# A nanobody against a bacterial OmpA-like domain

A loop leucine stands out at this site on a bacterial OmpA-like domain-containing protein, with a helix and a sheet of strands beside it. Our binder is a nanobody, and both chains are numbered sequentially, without antibody conventions. All structures and outcomes here are model predictions, plausible but untested by experiment.

Target: MYGIYFDTGQSVIKPESEAAMSEIAKLLKKEAGMKVNVVGHTDNVGGIDSNMKLSQARADAVVQALVGKYGIGANRLKAYGVGPLAPVASNDTEEGKAKNRRVELVKQ

Starting nanobody: QVQLQESGGGLVQAGGSLRLSCAASGNIVSINTMGWYRQAPGKEREFVAAIKPDGRTYYADSVKGRFTISRDNAKNTVYLQMNSLKPEDTAVYYCASLGLPYWGQGTQVTVSS

The two are predicted to dock like this:
């Protein structure tokens, strides 16, 4: 599982995620038939409606990068936002919140 | 490989009620966040409600106070009780397991004025 990370309130892929993006693209090119869900997440700051929109925007940004920069077929990628509802770390600390501000790729 | 099957949709007059059901083919309802999304013609799919494994629930502002998500872990089934329905609630409703995600085929809800 590869994590792509974001600053608070942002849907711009952080530079430190470029290596993860490249590795994901290599995997998808190697496995030509693989389809993935691109799942956007937020921390728990803000309301549920705004976080659903933000998480969708994060997933969309990753799809746009994979299609545009890396040439992955759009039909292999389906973007979903799940807001703060599937955290991987505690939202009680800034460190945990940072881990939750992410996009994950999940094989269909 | 999990399948989600929605049922309970239909035609209802404004102010009425419907209960949607979502049966999962695998044992996922007790261990995953489960939710409902909806999509009206020509619009983006939008979040409706979710229930976490620990039982906490979340609702979109547009449905809060009118819709109730619940589950039966023994039956591996999620429910959406929809009260005080409005024409704006007209959509295809999709059950989902969030984070993994799996989606159902959708069930049509049509609210007439």
């Amino acid at each position: 599982m590869y994590g792509i990370y974001f600053d608070t309130g942002q849907s711009v892929i952080k530079p430190e995620s470029e290596a993860a993006m490249s590795e994901i693209a290599k995997l998808l090119k190697k496995e030509a038939g693989m389809k993935v869900n691109v799942v956007g997440h937020t921390d728990n700051v803000g309301g549920i409606d705004s976080n659903m929109k933000l998480s969708q925007a994060r997933a969309d940004a990753v799809v746009q990068a994979l299609v545009g920069k890396y040439g992955i077929g759009a039909n292999r990628l389906k973007a979903y936002g799940v807001g703060p509802l599937a955290p991987v770390a505690s939202n009680d600390t800034e460190e945990g919140k940072a881990k939750n501000r992410r996009v994950e790729l999940v094989k269909q | 490989q999990v399948q989600l099957q929605e049922s309970g949709g239909g035609l209802v007059q404004a102010g009425g009620s419907l209960r949607l059901s979502c049966a999962a083919s695998g044992n996922i309802v007790s261990i995953n966040t489960m939710g409902w999304y909806r999509q009206a013609p020509g619009k983006e799919r939008e979040f409706v409600a979710a229930i976490k494994p620990d039982g906490r629930t979340y609702y979109a502002d547009s449905v809060k106070g009118r819709f109730t998500i619940s589950r039966d872990n023994a039956k591996n089934t999620v429910y959406l009780q929809m009260n005080s329905l409005k024409p704006e609630d007209t959509a295809v409703y999709y059950c989902a397991s969030l984070g993994l995600p799996y989606w159902g085929q959708g069930t049509q809800v049509t609210v007439s004025s």

That leucine is the target's Leu85. Initially, the binder's Phe47, Tyr58 and Leu98 surround it, and Thr33 hydrogen-bonds to its backbone. The binder's Pro101 and Trp103 lie against the target's Tyr80. Each mutant is compared with the baseline, the best design so far.

## Y59K/L100Y

Q: Is tighter or looser binding predicted after Y59K/L100Y?

A: Neither, really, so the baseline stays. Lys59 grazes the target's Ile48 as tyrosine did, while Tyr100 gives up leucine's faint contact with the target's Val106. The binder's Pro101 loses its backbone hydrogen bond to Asn37, with little apparent net cost.

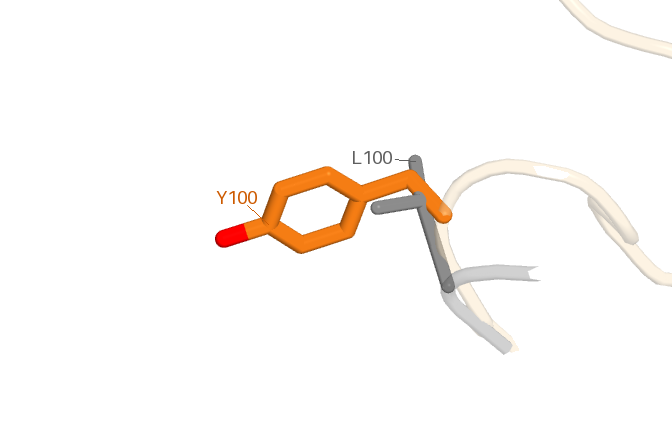
L100Y, with the old side chain gray and the new one orange; target residues, blue in these close-ups, are too distant to appear. The close-ups each come from a single predicted structure, whose polar contacts are dashed; some don't hold up in repeat predictions, and the text doesn't count them.

## I31R/P101K

Q: May I ask whether I31R/P101K is bad news for predicted binding?

A: No, it's good news, and this becomes the baseline. Lys101 gives up proline's packing against the target's Asn37 and Tyr80, but keeps the backbone bond to Asn37 and the contact with Val39. It also reaches Val106 and forms a salt bridge with Glu104, despite the positive Arg102 nearby. The binder's Trp103 gains contact with Val82. Position 31 makes no lasting contact, so lysine is the likelier contributor, though it is not tested alone.

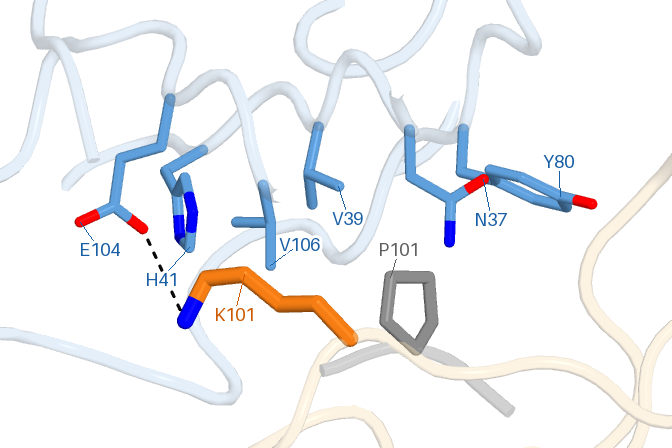
P101K beside the target's Asn37, Val39, His41, Tyr80, Glu104 and Val106.

## T33R

Q: How would you categorise T33R: predicted to enhance affinity, reduce it, or neither?

A: Affinity-reducing, in the model. Arginine keeps the hydrogen bond to the target's Leu85 backbone and adds packing there, but the binder's Lys101 no longer nestles against Glu104. Perhaps the longer side chain shifts the fit.

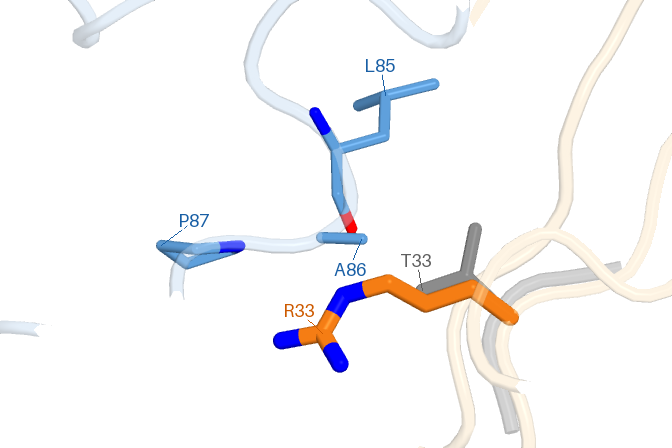
T33R beside the target's Leu85, Ala86 and Pro87.

## T33S/Y58K/Y102S

Q: Should we expect tighter or looser binding after T33S/Y58K/Y102S?

A: Much looser. Ser33 preserves the backbone bond, but Lys58 only skims the target's Leu85, where tyrosine rested firmly. Ser102 loses a light contact with Asn37, and the binder's Asp61 stops pressing against Asp49. Thinner nonpolar cover around Leu85 may contribute.

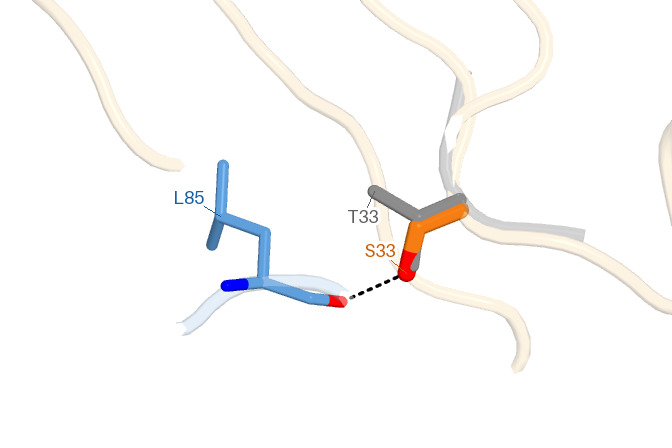
T33S beside the target's Leu85.

## T33M/K52V/L98I

Q: Is T33M/K52V/L98I bad news for modelled binding?

A: Yes, very bad. Met33 touches the target's Leu85 but has no hydroxyl to bond with its backbone. Ile98 keeps Val82 and lets go of Leu85, while Val52 remains as marginal as lysine was. The binder's Lys101 also loses packing against Val39 and Glu104.

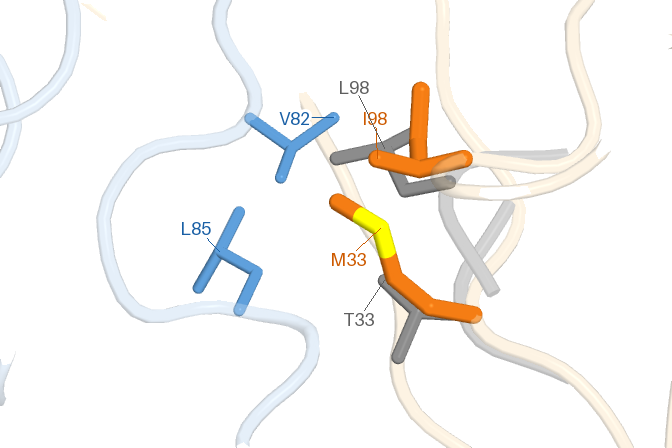
L98I and T33M beside the target's Val82 and Leu85.

## L98Y/G99L

Q: Is L98Y/G99L predicted to be affinity-enhancing, affinity-reducing or neutral?

A: Affinity-reducing. Tyr98 still meets the target's Val82 and Leu85, while Leu99 loses glycine's slight contact with Ala86. The binder's Thr33 loses its hydrogen bond, and Lys101 its packing against Glu104. Extra bulk in this CDR3 loop may displace its neighbours.

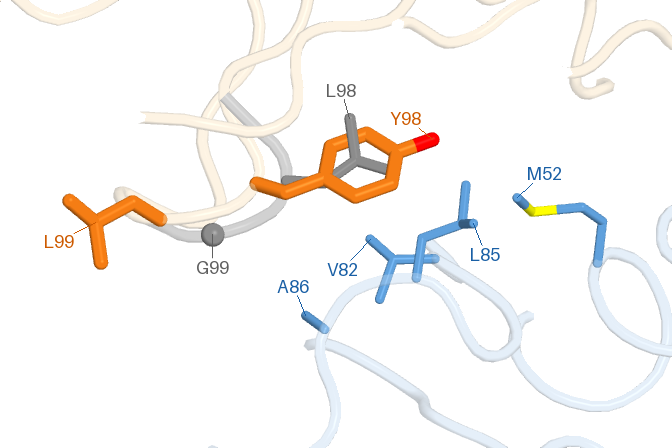
L98Y and G99L beside the target's Met52, Val82, Leu85 and Ala86.

## N32Y/K52A/K101P

Q: Does the model give tighter or looser binding after N32Y/K52A/K101P?

A: Looser. Proline regains the target's Tyr80 but forfeits the Glu104 salt bridge, the Val106 contact and the backbone bond to Asn37. The binder's Trp103 leaves Val82. Position 32 stays off the target, and Ala52 no longer brushes Leu85. This supports lysine at 101, although the other mutations may contribute.

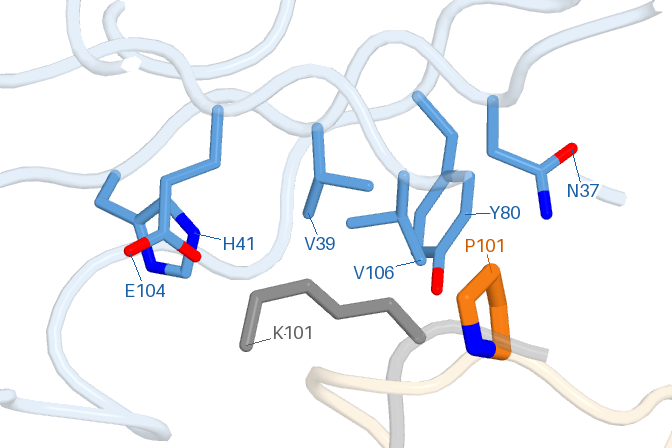
K101P beside the target's Asn37, Val39, His41, Tyr80, Glu104 and Val106.

## N32Y/R56G/Y58V

Q: Would you expect N32Y/R56G/Y58V to be bad news for binding?

A: No, it's predicted to be good news, and the trio joins the baseline. Position 58 trades tyrosine's contact with the target's Leu85 for valine's with Ile48, on the helix. A compact nonpolar side chain plausibly suits that spot. Positions 32 and 56 make no persistent contact before or after, but indirect effects cannot be excluded.

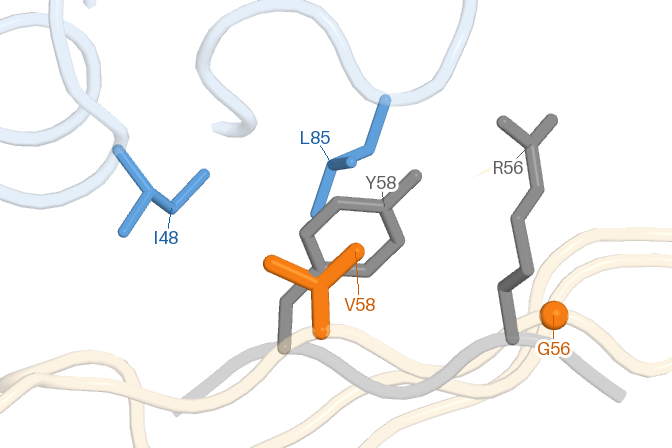
Y58V and R56G beside the target's Ile48 and Leu85.

## A50Y/L98V/Y102W

Q: Which category fits the prediction for A50Y/L98V/Y102W: enhancing, reducing or neutral?

A: Strongly affinity-reducing. The model cannot place this mutant reliably, so its contacts are unknown. In the baseline, Ala50 sits at the fringe of the target's Leu85, Leu98 covers Val82 and Leu85, and Tyr102 grazes Asn37. A ring at 50 may not fit.

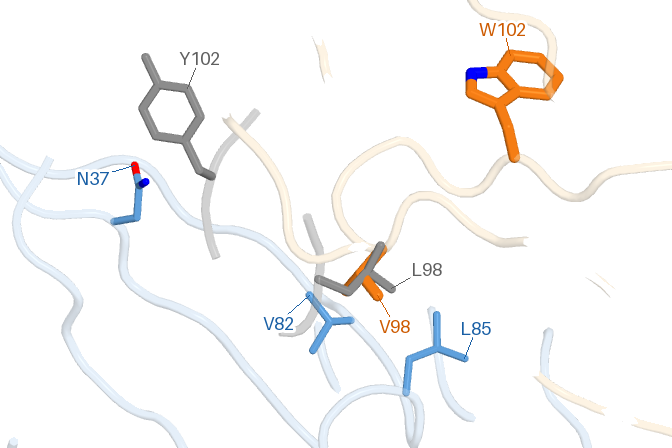
L98V and Y102W beside the target's Asn37, Val82 and Leu85.

## A50L/G99N/Y102P

Q: Tighter or looser predicted binding after A50L/G99N/Y102P?

A: Far looser, with no dependable binding arrangement. The original residues only lightly touch the target's Leu85, Ala86 and Asn37, respectively. Crowding at 50 or an altered CDR3 backbone could be responsible.

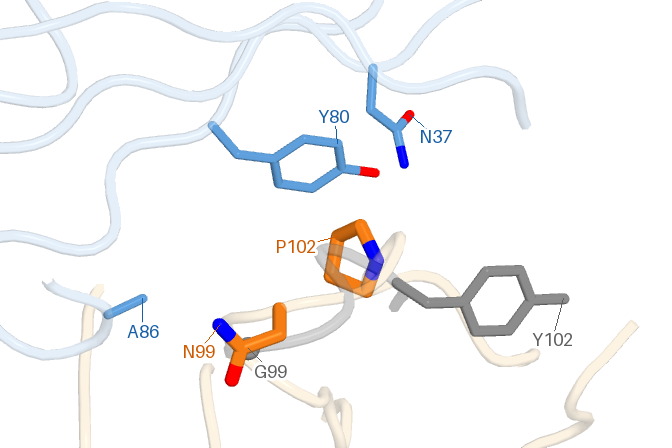
G99N and Y102P, laid onto the earlier design's pose, beside the target's Asn37, Tyr80 and Ala86.

## Y102Q

Q: Is Y102Q bad news for computed affinity?

A: No, it's good news, and Gln102 enters the baseline. Tyrosine merely brushed the target's Asn37, whereas glutamine hydrogen-bonds to the backbone of Lys107. This mutation stands alone, so it earns the credit, probably because its flexible amide reaches a partner the ring did not.

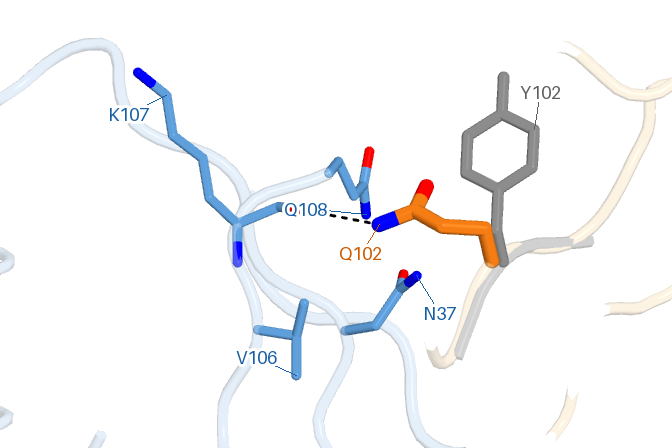
Y102Q beside the target's Asn37, Val106, Lys107 and Gln108.

## A50P

Q: Categorise the predicted effect of A50P: enhancing, reducing or neutral?

A: Strongly affinity-reducing. Proline presses closer to the target's Leu85 than alanine did, but the binder's Thr33 and Phe47 lose their hold on that residue. The binder's Asp61 also loses packing against Asp49, and its Glu44 approaches the target's similarly charged Asp60. The new contact seems to come at the expense of established ones.

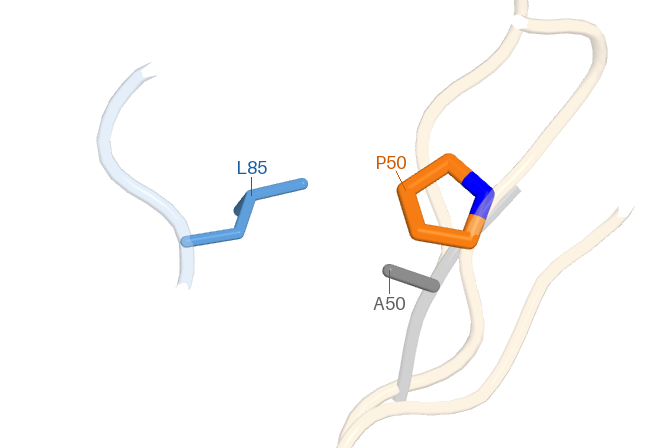
A50P beside the target's Leu85.

## K52S

Q: Should binding be tighter or looser after K52S?

A: Looser, the model says. Lysine only grazed the target's Leu85, yet with serine both that contact and the binder's Thr33 hydrogen bond disappear. The long side chain may help position its neighbours.

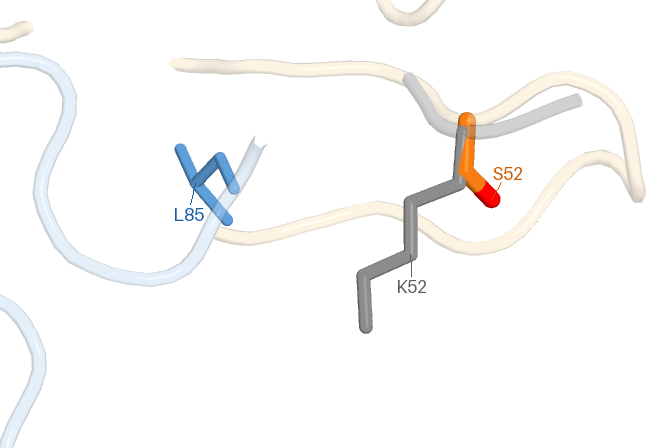
K52S beside the target's Leu85.

## T33I/V58M/L98I

Q: May I ask if T33I/V58M/L98I is bad news for predicted binding?

A: Yes, very bad. Ile33 replaces the hydrogen bond to the target's Leu85 with nonpolar contact, Met58 spans Ile48 and Leu85, and Ile98 retains Val82 and Leu85. The binder's Trp103 gains Asn37, but its Phe47 loses Ile48 and Leu85, and its Glu44 nears the target's Asp60. The added packing apparently cannot repay those costs.

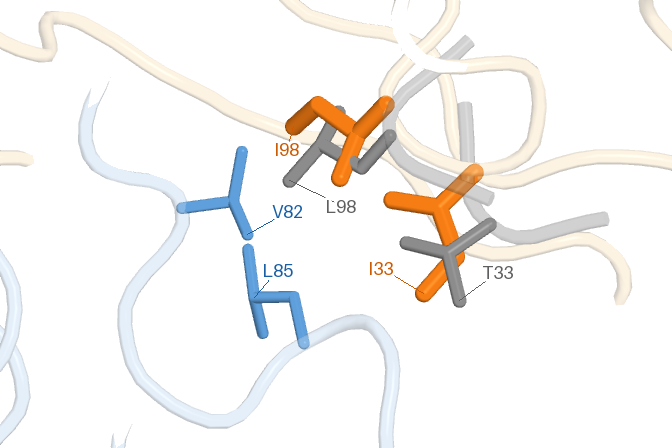
L98I and T33I beside the target's Val82 and Leu85.

## A50K/V58Y/L98V

Q: Does the model class A50K/V58Y/L98V as enhancing, reducing or neutral for affinity?

A: Strongly reducing, and no trustworthy complex emerges. Lys50 would bring length and charge near the target's nonpolar Leu85, while the other mutations replace residues that touch Ile48, Val82 and Leu85. We cannot separate their effects.

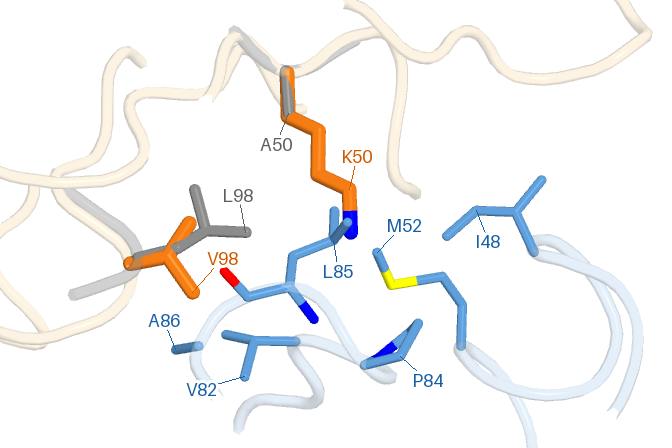
L98V and A50K, laid onto the earlier design's pose, beside the target's Ile48, Met52, Val82, Pro84, Leu85 and Ala86.

## L100P

Q: Tighter or looser binding predicted after L100P?

A: Much looser. Both side chains just skim the target's Val106, and the only lost interaction is a presumably unfavorable one between the binder's Arg45 and the target's Lys78. The contacts don't explain this result; proline may constrain the CDR3 backbone.

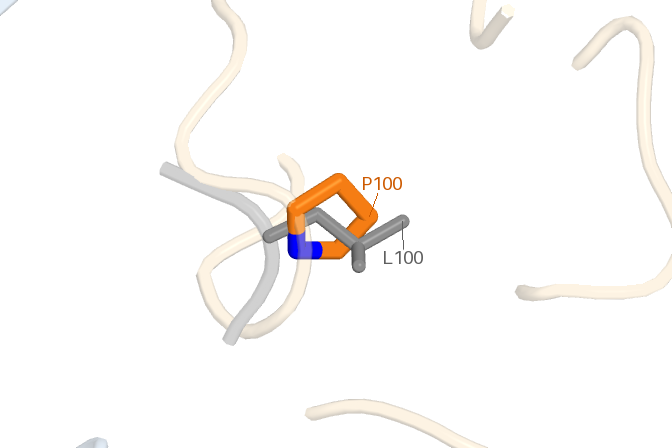
L100P, with no target residue near enough to be drawn.

## What this target wants

The best design carries I31R/N32Y/R56G/Y58V/P101K/Y102Q. It is predicted to bind far better than the start, with a confidently modelled interface.

Final nanobody: QVQLQESGGGLVQAGGSLRLSCAASGNIVSRYTMGWYRQAPGKEREFVAAIKPDGGTVYADSVKGRFTISRDNAKNTVYLQMNSLKPEDTAVYYCASLGLKQWGQGTQVTVSS

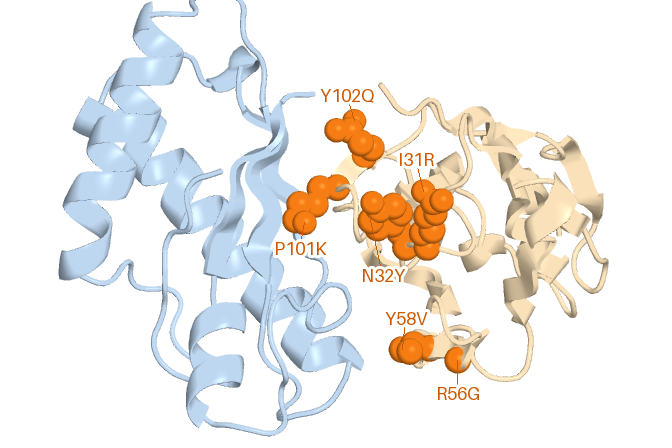
The final complex, target pale blue and binder pale orange, with side chains that differ from the start as orange spheres.

The predictions favor nonpolar cover for the target's Ile48, Met52, Val82 and Leu85, supplied by the binder's Phe47, Val58 and Leu98, with Trp103 against Val39, Tyr80 and Val82. They also favor polar groups that reach target backbone: Thr33 to Leu85, Tyr37 to Gly81, Arg45 to Ala79 and Gln102 to Lys107. At binder position 101, they prefer a long, positive side chain that crosses Val39 and Val106 to meet Glu104.

They argue for keeping the binder's small Ala50 and long Lys52, and against arginine at 33 or proline at 50 or 100. Enlarging 50, replacing Leu98 and making 33 nonpolar also fare poorly, though only in combinations. Around the target's Leu85, avoid adding contact that unseats the residues already holding it.